# An antibody Fv against E. coli YbdF

The starting design was an antibody Fv directed at YbdF, an uncharacterized protein from Escherichia coli O157:H7. All structures and outcomes here were predicted by a model, and none was checked experimentally.

Target sequence: MDKQSLHETAKRLALELPFVELCWPFGPEFDVFKIGGKIFMLSSELRGVPFINLKSDPQKSLLNQQIYPSIKPGYHMNKKHWISVYPGEEISEALLRDLINDSWNLVVDGLAKRDQKRVRPG

Starting design: VH: QVQLVQSGAEVKKPGASVKVSCKASGYTFDFYFEHWVRQAPGQGLEWIGYILDGFGRIYYNQKFKNRVTMTRDTSTSTAYMELSRLRSEDTAVYYCARWGLDGESDDYLYFIWGQGTTLTVSS VL: DIQMTQSPSSLSASVGDRVTITCKASQSIIKEDYNLLNWYQQKPGKAPKLLIYAASDLESGVPSRFSGSGSGTDFTLTISPVQAEDFATYYCQQGMEAPYTFGAGTKLELK

Predicted starting complex, target first:
């Protein structure tokens, strides 16, 4: 996934998920994606390098960091629970979708049960 | 529960420098913007600048360009603002304010203010 | 720089009144449907306290008698009904572009 399409693709994939709120509490350069009042994705760039921060299971995070050079410990985030995804040819849309969906689900799992039922059909 | 605790009141002469500290008590945070704001006696709030990642992303209000330096030490969760070449007009309460993520999972947004540091600049 | 014009500079009210405070930005401070505007309350000798972010969203623990409205350049803080603890100075602030400027403040005084 190239430098020009990372943010556009991540934004589209995140907004396809139920009840996602996009906001800018840190200013217009930091896209913040929430579910149930909690952040599951943050996208921005630093010195012209785009990145996507996502919540991730600690074991899965370590494995993905070993497999994918463009996946690193969360930039300025809790490194046990967050990863950073950078542009790279190995970052397919399918992989990015899986990572974003995983983050959304991890955050939803932490919500109160009634809120989980509200955002998950079925 | 996070609190920002600032260093104590300072009395300085014109031409001196002051360094105000702002330390988070409680959990250590990896992602936050440290803002600095001042308020002269009987006046409104004036934004001074912010620092994001200690080295990379800093913005100073041009009014304070070349007199203000912001740093932070993430290992102690402490931010610093230094103001040099002090003038009597710099007499104010200086606040730090933090916008960031809270808790072990970093999934809650917060913003909190320090209690303020009174600076008096007089001959 | 974006200028924030706050009105009125002061007003007097009784407990139980409805009051409105306005804030105008010199240029648009909206990104998509998100207005980068905060409202703060400050009591003498205290740090400011965030009341409202995104123009209309209440911060946790803020009573529902506070409400925010407006979009783009024109914003309003409403307090209804005013309580004894609400006598303070109120500031708006834009978060669209640095320097993140404040309005000059509105002092709400007991009549």
């Amino acid at each position: 996934m190239d430098k020009q399409s990372l943010h556009e693709t991540a934004k589209r994939l995140a907004l396809e998920l139920p009840f996602v709120e996009l906001c800018w509490p840190f200013g217009p350069e930091f896209d913040v994606f929430k579910i149930g009042g909690k952040i599951f994705m943050l996208s921005s760039e630093l010195r012209g390098v785009p990145f996507i921060n996502l919540k991730s299971d600690p074991q899965k995070s370590l494995l993905n960091q070993q497999i994918y050079p463009s996946i690193k410990p969360g930039y300025h985030m809790n490194k046990k629970h967050w990863i950073s995804v950078y542009p790279g040819e190995e970052i397919s849309e399918a992989l990015l979708r899986d990572l974003i969906n995983d983050s959304w689900n991890l955050v939803v799992d932490g919500l109160a049960k009634r809120d989980q039922k509200r955002v998950r059909p079925g | 529960q996070v609190q920002l605790v600032q260093s104590g009141a300072e009395v300085k002469k014109p031409g001196a420098s002051v360094k105000v500290s702002c330390k988070a008590s409680g959990y250590t945070f990896d992602f936050y913007f440290e803002h600095w704001v001042r308020q002269a006696p009987g006046q409104g709030l004036e934004w001074i600048g912010y620092i994001l990642d200690g080295f990379g992303r800093i913005y100073y209000n041009q009014k304070f360009k070349n007199r203000v330096t912001m740093t932070r030490d993430t290992s102690t969760s402490t931010a610093y603002m230094e103001l040099s070449r002090l003038r009597s007009e710099d007499t104010a309460v200086y606040y730090c304010a933090r916008w960031g993520l809270d808790g072990e999972s970093d999934d809650y947004l917060y913003f909190i203010w320090g209690q303020g540091t009174t600076l008096t600049v007089s001959s | 720089d974006i200028q924030m014009t706050q009105s009125p500079s002061s007003l007097s009210a009784s407990v139980g009144d409805r009051v409105t405070i306005t804030c105008k930005a010199s240029q648009s401070i909206i990104k998509e449907d998100y207005n980068l505007l905060n409202w703060y309350q400050q009591k003498p000798g205290k740090a400011p306290k965030l009341l409202i972010y995104a123009a209309s969203d209440l911060e946790s623990g803020v009573p529902s008698r506070f409400s925010g409205s407006g979009s783009g350049t024109d914003f309003t803080l409403t307090i209804s009904p005013v309580q004894a603890e609400d006598f303070a100075t109120y500031y708006c602030q834009q978060g669209m572009e640095a320097p993140y400027t404040f309005g000059a403040g509105t002092k709400l005084e007991l009549k």

Residues are numbered sequentially along each chain, without an antibody numbering scheme. Heavy-chain F31, F33, W99 and L109 gathered around target F26, while light-chain K31, E32, Y34 and L36 lay against target W24. In CDR-H3, heavy-chain D107 made a backbone hydrogen bond with target I39 and a salt bridge with target K55.

## The loops around target W24, F26 and K38

Trial 1 combined heavy-chain G56D and D102S with light-chain K31R, and it underperformed in silico. The new aspartate formed a salt bridge with target R47. The arginine kept the lysine's contacts with target W24 and P28 and added a bridge to target D31, while position 102 stayed off the target. However, heavy-chain D30 lost target M77 and N78, and heavy-chain F31 lost target L42, which may have outweighed the new charge pairs. The starting design remained the parent sequence.

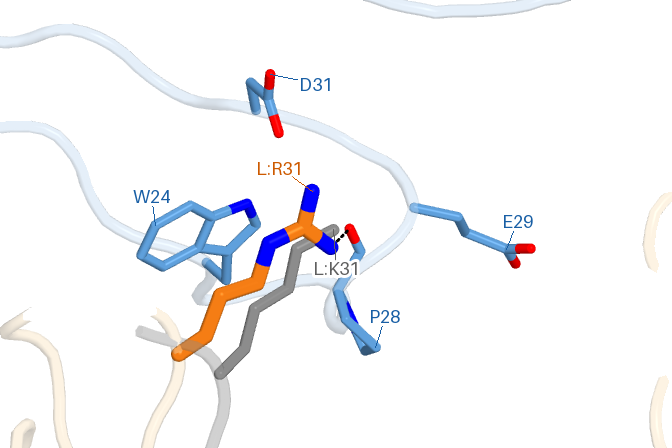
Light-chain K31R beside target W24, P28, E29 and D31, with the old side chain gray, the new one orange and target residues blue. Here and below, any dashes link polar atoms that lie close in one sampled model; only those that persist from model to model count as bonds in the text.

Trial 2, heavy-chain D53F, D106V, D107E and L109D, scored about level with the parent sequence and was not kept. F53 found no steady partner. V106 gave up a hydrogen bond to target N78 but added nonpolar contact with target M77. The longer E107 bridged to target K38 as well as K55, and D109 exchanged contact with target I39 for a bridge to target K34. Gains and losses apparently cancelled.

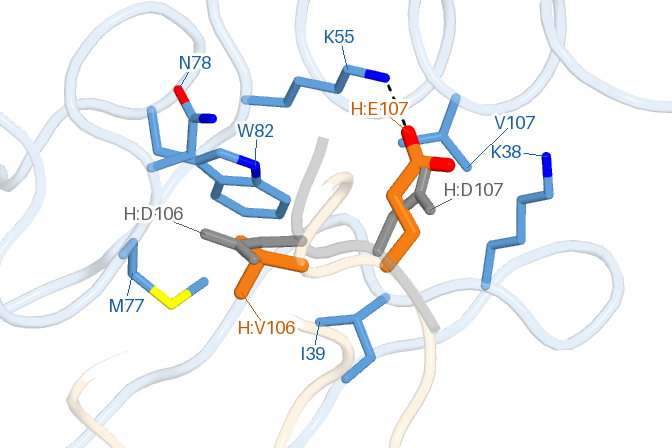
Heavy-chain D107E and D106V among target K38, I39, K55, M77, N78 and W82.

In trial 3, heavy-chain F31V, L52N, Y108I and L109P left predicted binding essentially unchanged, and the parent sequence stayed. The F31 ring had reached target F26, F30, L42, H76 and M77, whereas the small valine kept only M77. I108 lost target K38, P109 retained only target P25, and N52 merely grazed target H76. New polar contacts, including a bridge from heavy-chain D30 to target K79, may have compensated for the thinner packing.

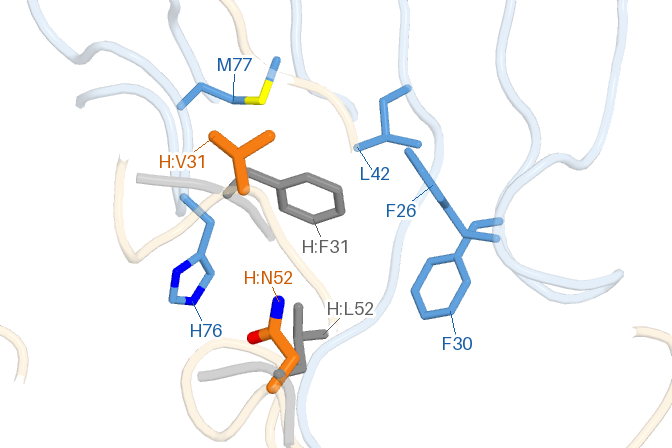
Heavy-chain F31V and L52N with target F26, F30, L42, H76 and M77.

Trial 4 introduced light-chain K31Q, G95F and Y100F, which the calculation neither favored nor disfavored. The glutamine stayed against target W24 but lost the lysine's packing and hydrogen bond with target P28. Neither new phenylalanine engaged the target much. Heavy-chain F55 gained contact with target L46 and R47, possibly offsetting the losses. The mutations were not carried forward.

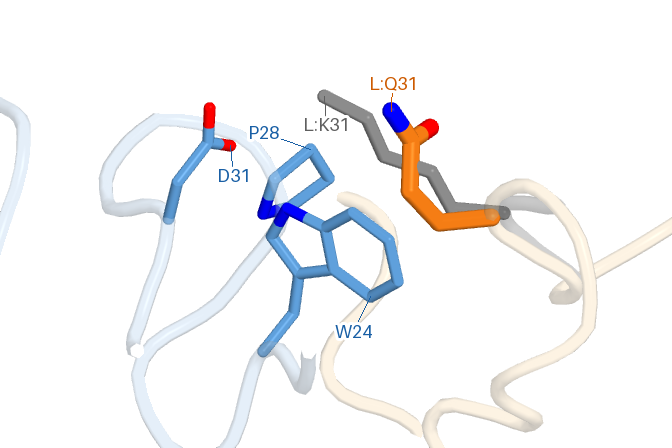
Light-chain K31Q near target W24, P28 and D31.

## CDR-H3 and its neighboring loops

With heavy-chain D30N, D107G and Y108K, trial 5 scored far below the parent sequence. The model could not place the Fv reliably, so only the old contacts offered clues. D30 had hydrogen-bonded to target H76 and N78, D107 had paired with target K55, and Y108 had rested against target K38. Removing an acid and adding a lysine beside these target lysines plausibly spoiled the charge match.

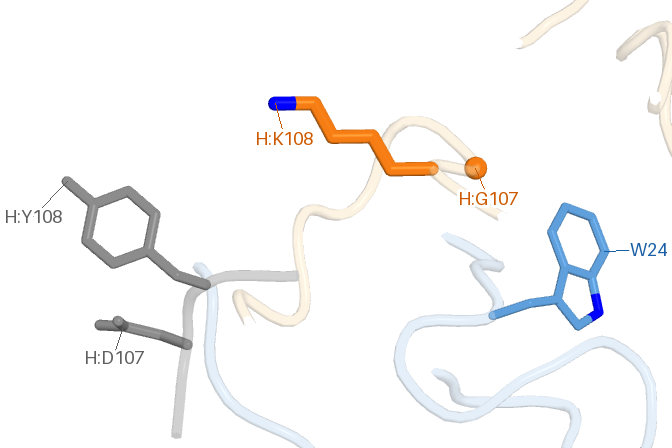
Heavy-chain D107G and Y108K with target W24, the old binder laid onto the new pose.

Trial 6, heavy-chain D30T, D53P, D107G and L109D, was much less likely to bind, by the model. Again no dependable pose emerged. L109D had been tolerated in trial 2, whereas D107G was shared with trial 5. Glycine removes the charge facing target K55 and can loosen a loop, making it a reasonable suspect, although changes near target H76 at heavy-chain positions 30 and 53 could also have contributed.

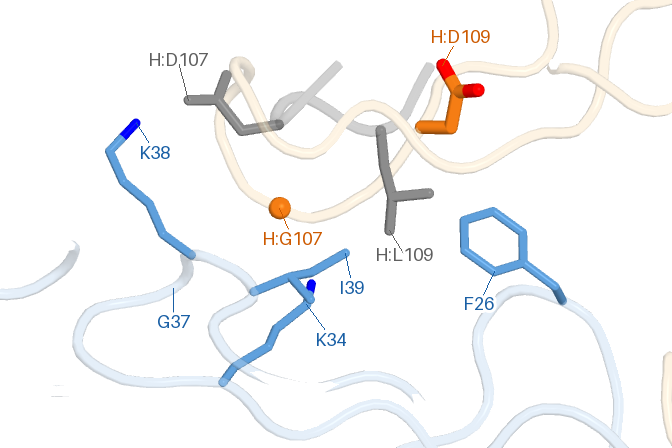
Heavy-chain D107G and L109D with target F26, K34, K38 and I39, the old binder laid onto the new pose.

Trial 7 made heavy-chain G56Y, E104T and D106V together with light-chain Y34T, and the calculation strongly disfavored it. Its pose was too uncertain to interpret. In the parent sequence, E104 and D106 had hydrogen-bonded to target N78, and Y34 had covered target C23 and W24. Since D106V had been tolerated earlier, losing the Y34 ring or adding bulk at position 56 seemed likelier causes, though neither was isolated. The starting design was still the parent sequence.

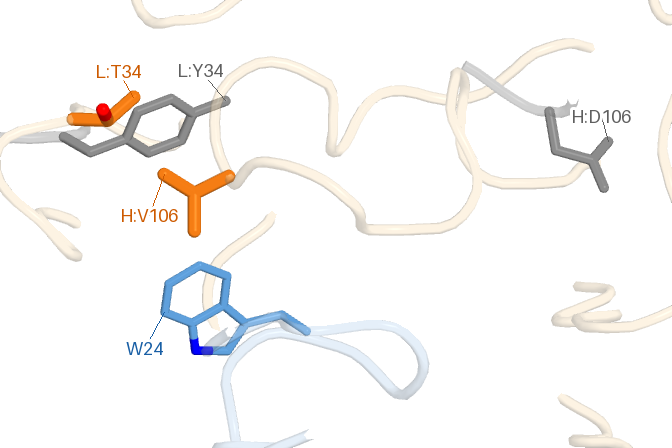
Heavy-chain D106V and light-chain Y34T with target W24, the old binder laid onto the new pose.

## The charged rim at target R47, D31 and K11

Trial 8, heavy-chain D30T, G56D and G103E, was predicted to bind more tightly and became the parent sequence. Where glycines had made no steady contact, D56 now met target L46 and bridged to R47, and E103 lay against target N78 and hydrogen-bonded to its backbone. T30 only brushed target H76 and M77, and heavy-chain E104, S105 and D106 lost hydrogen bonds. The added side chains apparently outweighed those losses, though trial 1 showed that G56D did not ensure a gain.

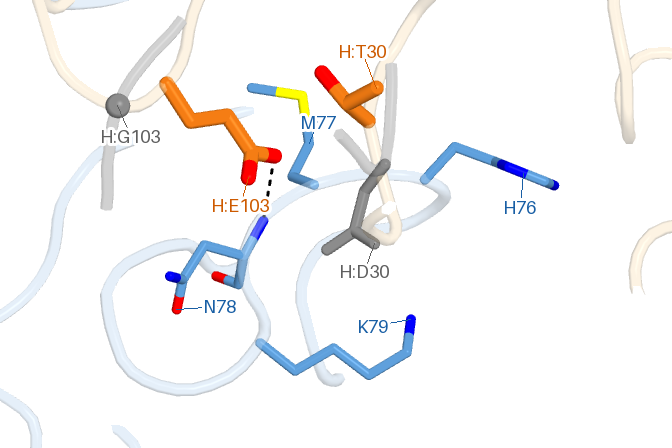
Heavy-chain D30T and G103E beside target H76, M77, N78 and K79.

Trial 9 added heavy-chain Y108E and light-chain K31R, G95I and A98P, and it outperformed the parent sequence in silico. Y108, by then lying against target P25, F26 and I39, gave way to a glutamate that bridged to target K38. Heavy-chain D107 also paired with that lysine and regained its backbone bond to target I39. R31 again reached target D31, I95 skimmed the target's W24 loop, and P98 stayed clear. Better charge pairing was a plausible explanation, and all four mutations were carried forward.

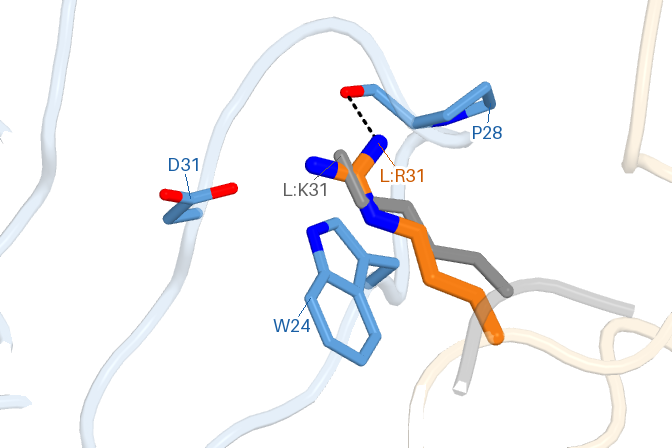
Light-chain K31R with target W24, P28 and D31.

In trial 10, heavy-chain T30D and D56G with light-chain R31Q and I95F were predicted to bind far more weakly and were dropped. D30 recovered its original contacts, and F95 settled against target P25 and G27. But the bridges to target R47 and D31 disappeared, and heavy-chain D107 lost its bonds to target I39 and K55. The added packing seemingly could not replace polar contacts lost across both chains.

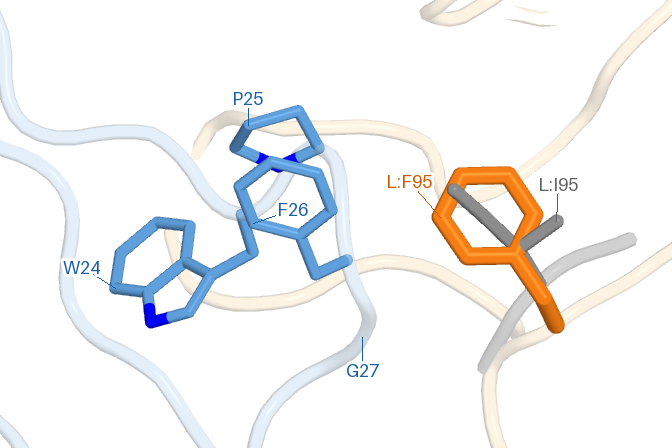
Light-chain I95F beside target W24, P25, F26 and G27.

Trial 11, heavy-chain D107G with light-chain R31K, E32Q and Y100F, scored below the parent sequence, which was retained. G107 preserved the backbone bond to target I39 but could not bridge to target K38 or K55. K31 and Q32 still touched target W24 but lost the bridges to target D31 and K11, respectively, while F100 lost only faint contacts. With the backbone bond and W24 packing intact, the result pointed toward the missing charge pairs.

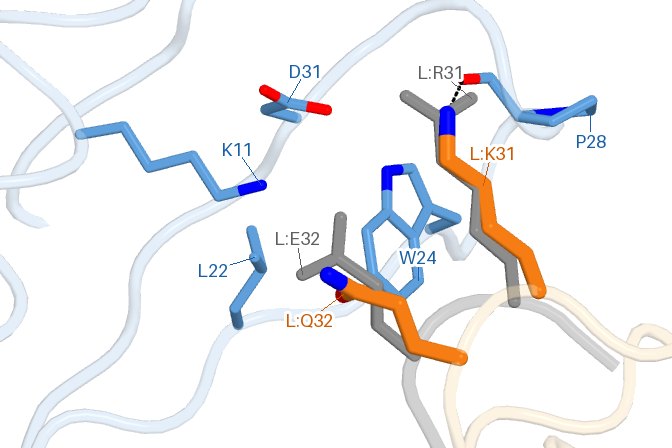
Light-chain R31K and E32Q among target K11, L22, W24, P28 and D31.

Trial 12 combined heavy-chain T30D, D56G and S105G with light-chain R31L, and was disfavored by the calculation. Leucine maintained contact with target W24 and P28, but its nonpolar side chain could neither hydrogen-bond to P28 nor pair with target D31. G56 surrendered the bridge to target R47, and position 105 remained marginal. As in trial 10, closer contact between D30 and target H76 did not appear to compensate. The parent sequence stayed.

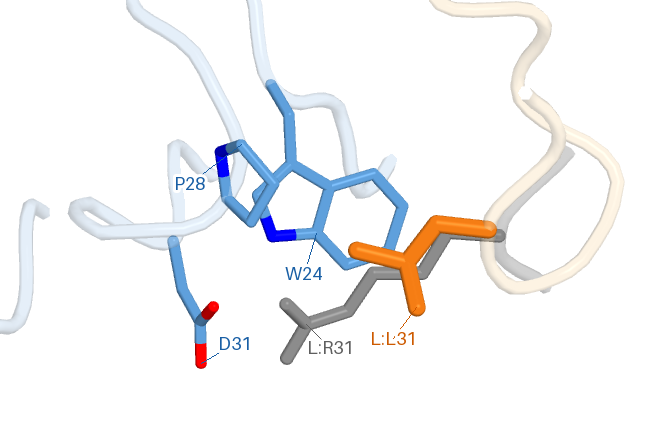
Light-chain R31L with target W24, P28 and D31.

## Around target F30 and the interface margins

Trial 13, heavy-chain L52N and D102S with light-chain D33N and E97Q, was more likely to bind, by the model, and became the parent sequence. None of the new residues touched the target steadily, and position 52 lost its contact with target F30. Heavy-chain E103 gained a backbone hydrogen bond to target N78, but otherwise the contacts did not explain the result. Removing acids that had no target partner may have helped indirectly.

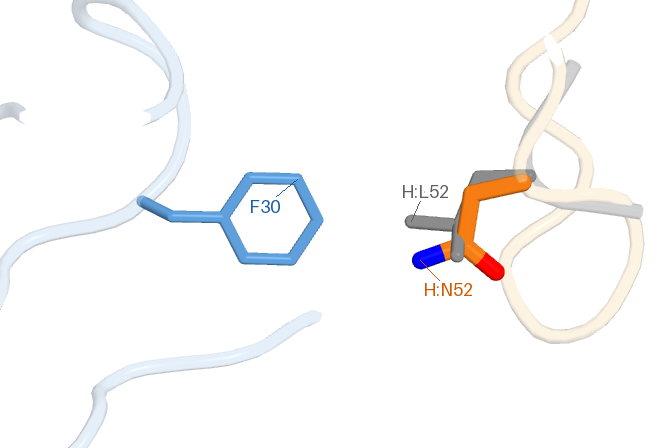
Heavy-chain L52N near target F30.

In trial 14, heavy-chain T30D, F31V, D56E and E103S underperformed in silico and were not kept. D30 still touched target M77, and E56 preserved the bridge to target R47. Valine, however, scarcely reached target F26, F30 and L42, and the backbone bond to target H76 was lost. S103 engaged target W82 instead of N78, while heavy-chain D106 lost its bridge to target K55. Because F31V had been tolerated in trial 3, any cost from it probably depended on the surrounding sequence.

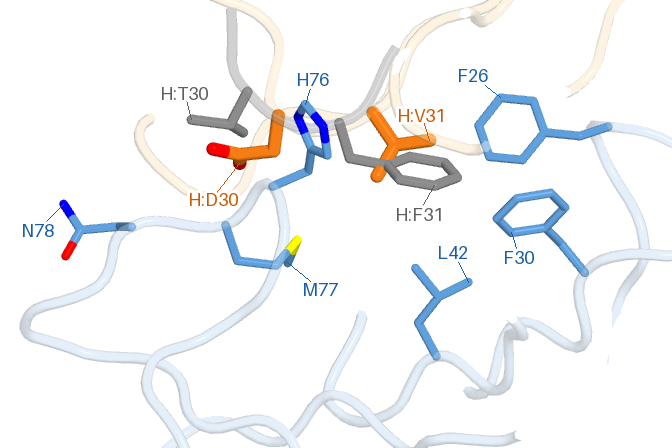
Heavy-chain F31V and T30D with target F26, F30, L42, H76, M77 and N78.

## The whole interface

The best design came from trial 13 and scored far above the start, with a confidently predicted interface. It carried heavy-chain D30T, L52N, G56D, D102S, G103E and Y108E, and light-chain K31R, D33N, G95I, E97Q and A98P.

Final design: VH: QVQLVQSGAEVKKPGASVKVSCKASGYTFTFYFEHWVRQAPGQGLEWIGYINDGFDRIYYNQKFKNRVTMTRDTSTSTAYMELSRLRSEDTAVYYCARWGLSEESDDELYFIWGQGTTLTVSS VL: DIQMTQSPSSLSASVGDRVTITCKASQSIIRENYNLLNWYQQKPGKAPKLLIYAASDLESGVPSRFSGSGSGTDFTLTISPVQAEDFATYYCQQIMQPPYTFGAGTKLELK

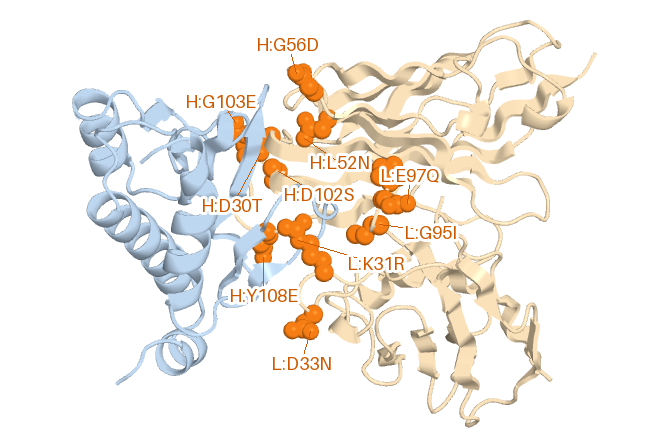
The final complex, with the target pale blue, the binder pale orange and side chains that differ from the start as orange spheres.

The predictions favored a nonpolar center surrounded by matched charges, although no mutation was tested alone. Aromatic heavy-chain F31, F33, F55 and W99 covered the patch around target F26 and F30, helped by heavy-chain L109, while light-chain Y34 lay against target W24.

Around that center, the model preferred an acid at heavy-chain 56 facing target R47, and an acidic CDR-H3, especially at position 107, facing target K38 and K55. Heavy-chain T30 and E103, beside target M77 and N78, belonged to the favored combination. On the light chain, it preferred arginine at 31, which could both cover target W24 and reach target D31, and glutamate at 32 for target K11. The predictions argued against glycine at heavy-chain 107, against giving up the bridges to target R47 and D31 together, and against assuming that a new salt bridge would help regardless of the contacts lost elsewhere.